The starting design is a nanobody modelled against a helical surface of a YdhG-like domain-containing protein from Bacteroidota. Every structure and every verdict on binding here comes from prediction, not measurement.

Target sequence: MAKTDFRDIDAYHSSFSGEPLNRMQAIRELVHRVAPEAQEVISYQIPAFKIGKQFFIYYSGFKQHLSLSHPWSEALLQAFEPELKNLKVSKAAIQFPHDQPLPLDFIERLLQFRKQEVAEKS

Starting nanobody: QVQLVESGGGLVQAGGSLRLSCGASGTTDGIALMGWYRQASGKQRELVASILRDGRPKYADSVKGRFTISRDNAKNTVYLQMNSLKPEDTAVYYCKAYEIRPHSVNSYWGQGTQVTVSS

Numbering runs sequentially along each chain, not by an antibody scheme. The binder's CDR1 and CDR2 gather around target Gln78, while CDR3 reaches from target Ala75 and Phe80 across the stretch from Glu108 to Glu120. Each trial alters the parent, the best design so far, and is compared with it.

Binder Ile100, in CDR3, packs against target Phe80, Arg109 and Phe113. What follows from changing isoleucine 100 to glycine? The result is a large predicted loss, and the variant cannot be placed reliably on the target. Glycine probably leaves a hydrophobic space empty and loosens the loop.

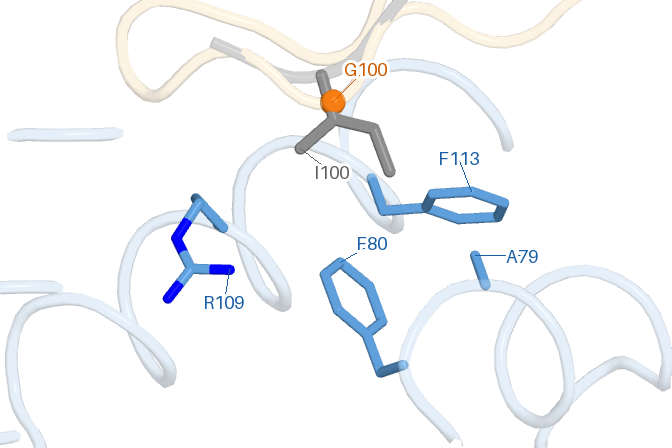
Isoleucine 100 to glycine, overlaid on the parent's pose near target Phe80, Arg109 and Phe113, with the old side chain gray, the new one orange and target residues blue. Only one of the repeated predictions is pictured each time, with dashes for its possible hydrogen bonds; only those that persist from model to model count as bonds in the text.

What about leucine 52 to isoleucine, at a CDR2 position resting on target Gln78, together with isoleucine 100 to leucine? The pair underperforms in silico. Ile52 still meets Gln78, but Leu100 lies against target Ala79 and Phe80, giving up Arg109 and Phe113. The altered branching may fit less well, though neither swap is tested alone.

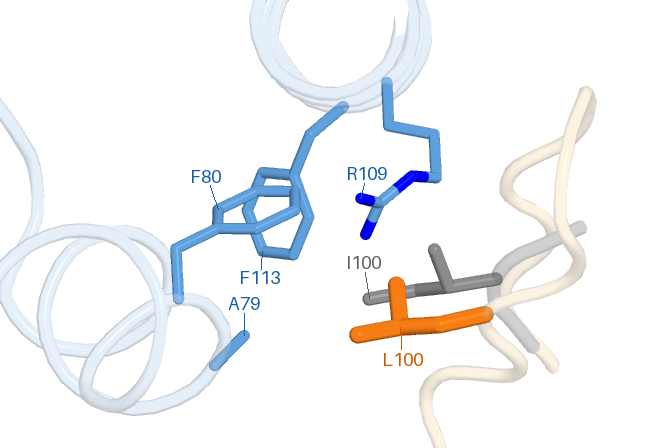
Isoleucine 100 to leucine, with target Ala79, Phe80, Arg109 and Phe113.

Binder Lys58, in CDR2, also leans on target Gln78. How does lysine 58 to isoleucine fare? It is predicted to bind much more weakly, and no dependable pose emerges. A shorter, uncharged side chain may be a poor match for this polar, acidic neighborhood.

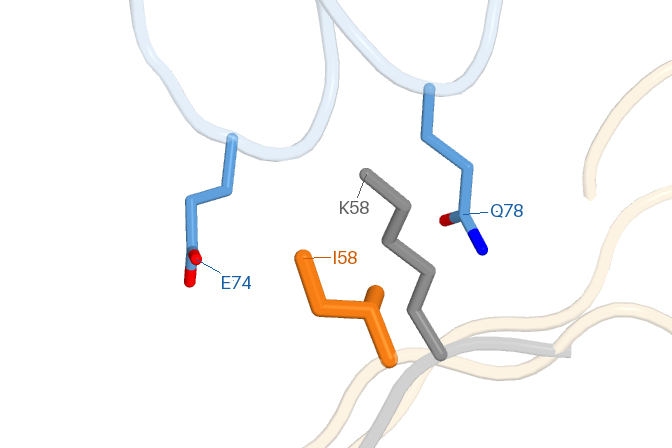
Lysine 58 to isoleucine, with target Glu74 and Gln78.

Binder Ser104, in CDR3, only grazes target Gln112. What does serine 104 to glycine do? It brings a large predicted loss and leaves the placement uncertain. So faint a contact hardly explains this; glycine may make the loop too flexible.

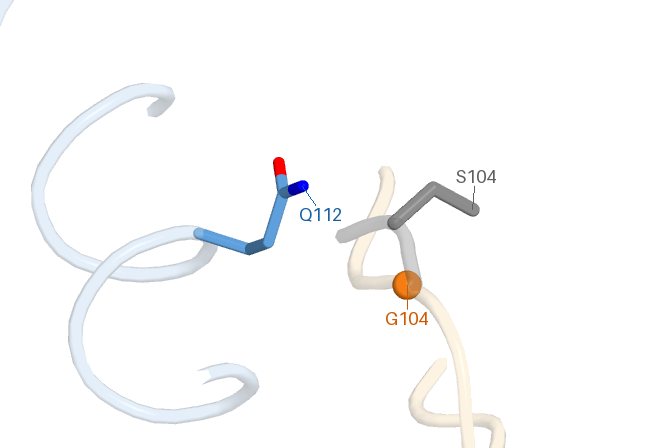
Serine 104 to glycine, with target Gln112.

Nearby, binder Pro102 brushes target Glu108 and Arg109. What comes of proline 102 to tyrosine? The variant is predicted to bind more weakly. Tyr102 packs and hydrogen-bonds with target Asp105, but binder Ile100 leaves target Phe113, and binder Leu33 and Ser50 also lose contacts. Removing proline's rigidity may shift the loop at a cost the new bond cannot repay.

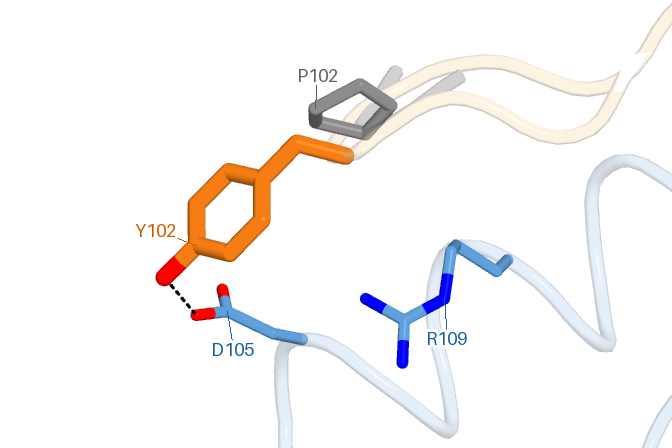
Proline 102 to tyrosine, with target Asp105 and Arg109.

Binder His103, in CDR3, packs and hydrogen-bonds with target Glu108 and makes a backbone hydrogen bond with Gln112. How does histidine 103 to asparagine compare? It underperforms badly in silico, without a trustworthy pose. Asparagine can donate hydrogen bonds too, but may lack the ring's reach and packing surface.

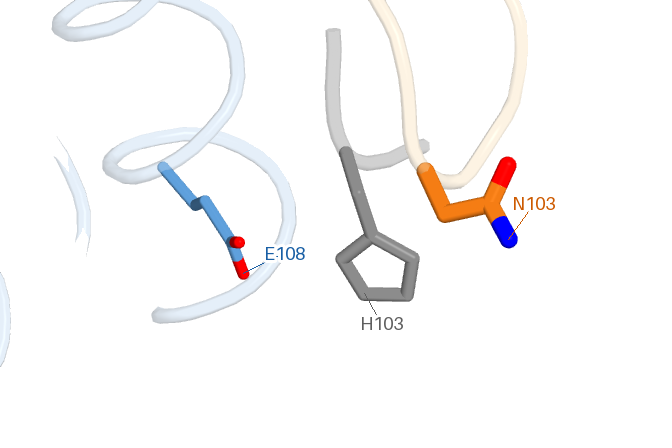
Histidine 103 to asparagine, with target Glu108.

Binder Ile51, in CDR2, scarcely reaches target Gln78, and binder Arg101, in CDR3, is similarly marginal at target Arg109. What happens with isoleucine 51 to glutamine plus arginine 101 to leucine? The pair yields a large predicted gain and becomes the parent. Both new residues remain peripheral, so contacts do not explain it. Removing a positive charge near Arg109 could ease repulsion, but neither swap can be credited separately.

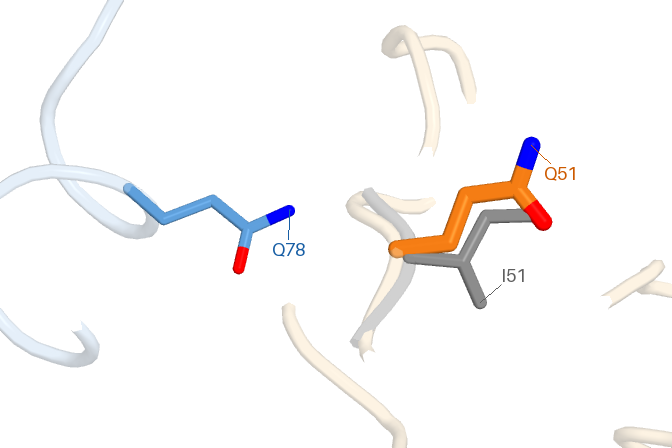
Isoleucine 51 to glutamine, with target Gln78.

Binder Tyr98, in CDR3, sits against target Ala75 and Phe113. What is the effect of tyrosine 98 to asparagine? It is a large predicted loss, with no convincing arrangement of the complex. A small amide probably cannot span these nonpolar residues as the ring does.

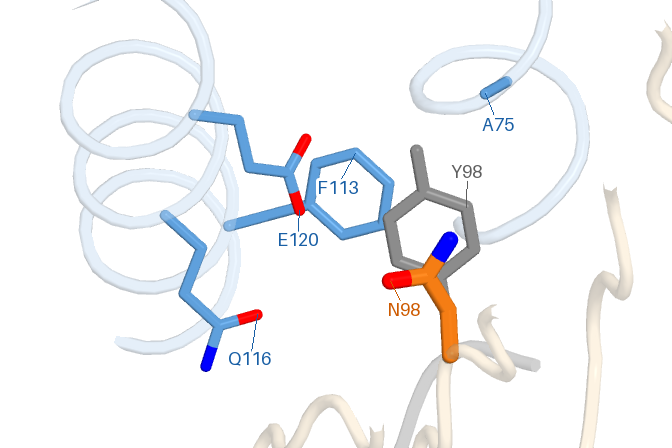
Tyrosine 98 to asparagine, with target Ala75, Phe113, Gln116 and Glu120.

Binder Ile100 still touches target Phe80, Arg109 and Phe113. How does isoleucine 100 to phenylalanine turn out? It is predicted to bind far more weakly. Phe100 keeps the aromatic partners but loses Arg109. Taken with the glycine and leucine variants, this suggests that the site selects for shape as well as hydrophobicity.

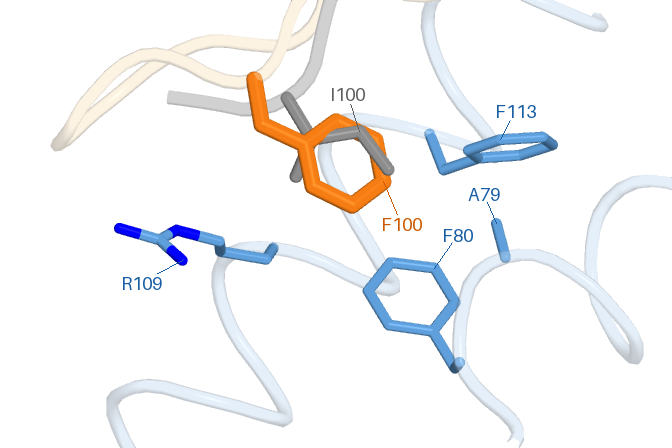
Isoleucine 100 to phenylalanine, with target Ala79, Phe80, Arg109 and Phe113.

In this parent, binder Leu52 nestles against target Gln78, Ala79 and Pro82. What does leucine 52 to tyrosine bring? It underperforms by a wide margin in silico. Tyr52 retains only Ala79, while binder Tyr98 loses target Ala75 and binder Ile100 loses target Arg109 and Phe113. The bulky ring may tilt the nanobody out of position.

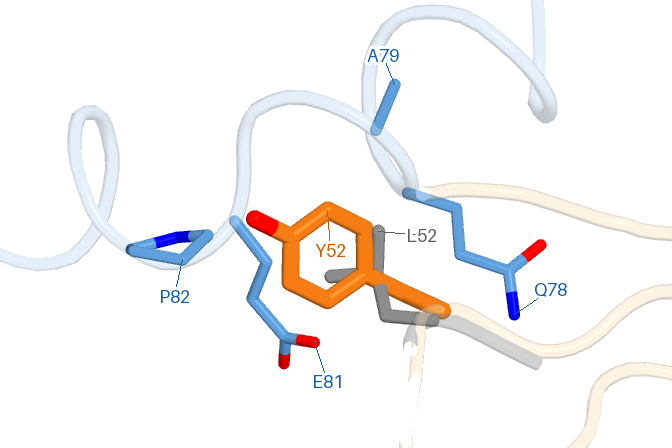
Leucine 52 to tyrosine, with target Gln78, Ala79, Glu81 and Pro82.

Binder Ser107, in CDR3, packs and hydrogen-bonds with target Gln116. What results from serine 107 to phenylalanine? The variant is predicted to bind more tightly, and the swap is carried forward. Phe107 spreads over target Phe113, Gln116, Glu117 and Glu120, and binder Val105 gains a backbone hydrogen bond with Gln116. Covering an aromatic ring and the carbon stems of polar side chains probably outweighs the lost serine bond and some packing elsewhere.

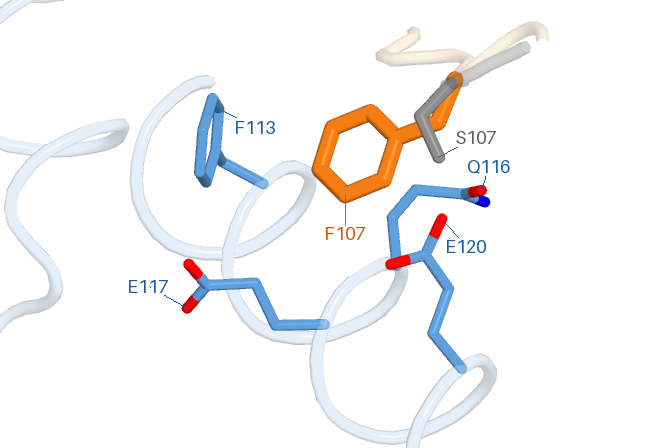
Serine 107 to phenylalanine, with target Phe113, Gln116, Glu117 and Glu120.

Binder His103 retains its hydrogen bond to target Glu108. Where does histidine 103 to threonine lead? It leads to a large predicted loss. Thr103 merely skims target Arg109 and Gln112, and the Glu108 bond is gone. Like asparagine, threonine may be too short for this role.

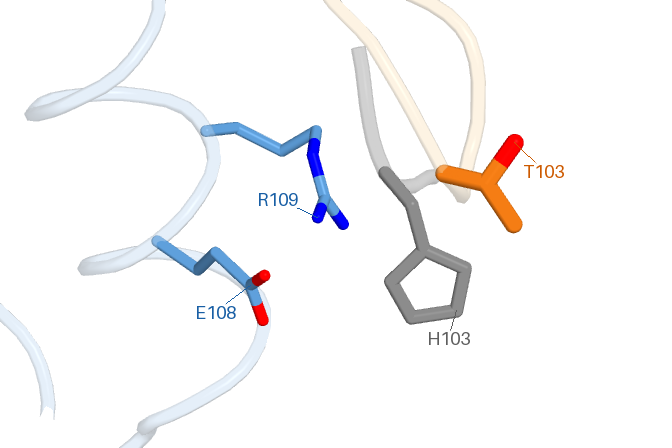
Histidine 103 to threonine, with target Glu108 and Arg109.

Binder Ser104 remains at the fringe of target Gln112. How does serine 104 to phenylalanine perform? Predicted binding is essentially unchanged, and the parent stays. Phe104 finds no lasting partner on the target. That a large ring is tolerated where glycine was not suggests a position that matters mainly for backbone shape.

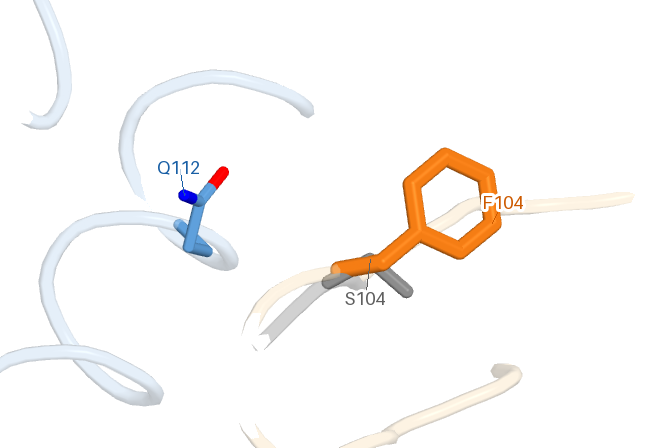
Serine 104 to phenylalanine, with target Gln112.

Binder Tyr98 bridges target Ala75 and Phe113, while binder Val105 lies on target Gln112, Phe113 and Gln116, with a backbone hydrogen bond to the last. What about tyrosine 98 to phenylalanine combined with valine 105 to threonine? The pair is predicted to bind much more weakly, and its pose is unreliable. One swap removes a hydroxyl and the other adds one beside Phe113; either or both could be responsible.

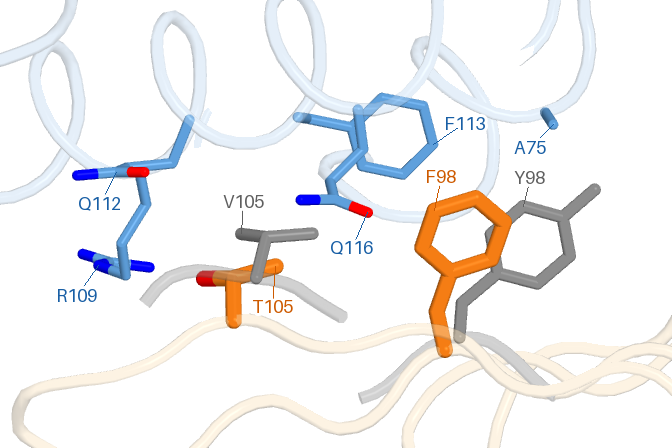
Tyrosine 98 to phenylalanine and valine 105 to threonine, overlaid on the parent's pose near target Ala75, Gln112, Phe113 and Gln116.

Binder Ser50, in CDR2, hydrogen-bonds with target Gln78, including through the backbone. What follows from serine 50 to arginine? It outperforms the parent in silico and is kept. Arg50 preserves that bonding and adds packing on target Ala75 and Gln78. Binder Leu33 and Leu52 shift toward target Ala79, and binder Arg56 loses its salt bridge to target Glu81. Arginine probably helps by pairing a polar tip with a long stem that covers more surface.

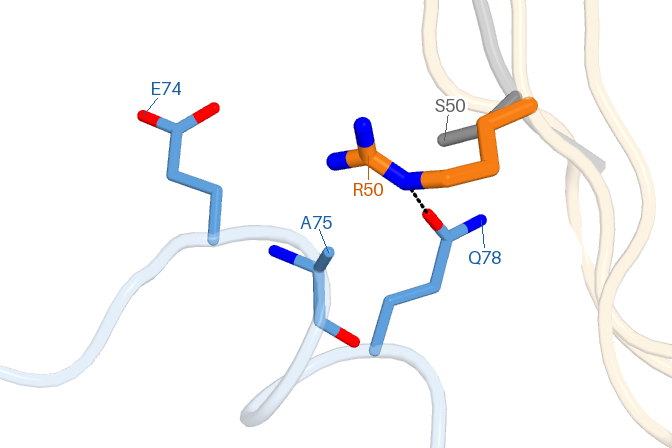
Serine 50 to arginine, with target Glu74, Ala75 and Gln78.

The best design overall carries serine 50 to arginine, isoleucine 51 to glutamine, arginine 101 to leucine and serine 107 to phenylalanine. It shows a large predicted gain over the start, with a confidently modelled interface.

Its sequence: QVQLVESGGGLVQAGGSLRLSCGASGTTDGIALMGWYRQASGKQRELVARQLRDGRPKYADSVKGRFTISRDNAKNTVYLQMNSLKPEDTAVYYCKAYEILPHSVNFYWGQGTQVTVSS

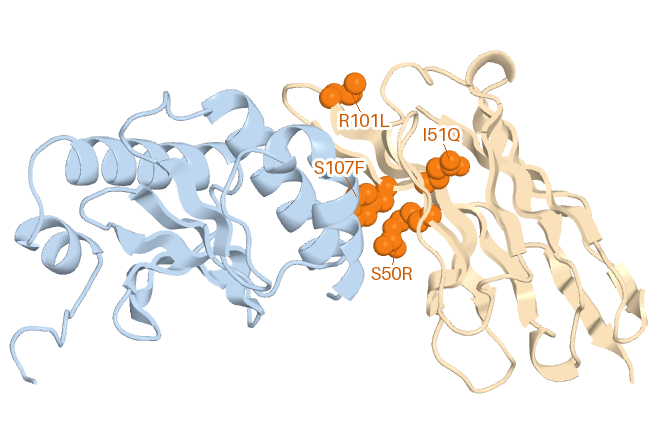
The whole final complex, with the target pale blue, the binder pale orange and side chains that differ from the start as orange spheres.

The predictions favor a binder that surrounds target Phe113 with well-fitted, largely nonpolar side chains: tyrosine at binder position 98, isoleucine at 100, valine at 105 and phenylalanine at 107. Around target Gln78 they favor long, positively charged residues at binder positions 50 and 58, with Lys58 also pairing with target Glu81, and leucine at 52 against target Ala79 and Pro82. Binder His103 supplies a hydrogen bond to target Glu108, and binder Lys96 a salt bridge to target Glu120. Binder Gln51 and Leu101 are supported only as a pair.

The predictions disfavor glycine at binder positions 100 and 104, aromatic rings at 52, 100 and 102, isoleucine at 58, and small polar replacements at 98 and 103. Extra bulk is favored where it covers more of the target while leaving the central packing intact.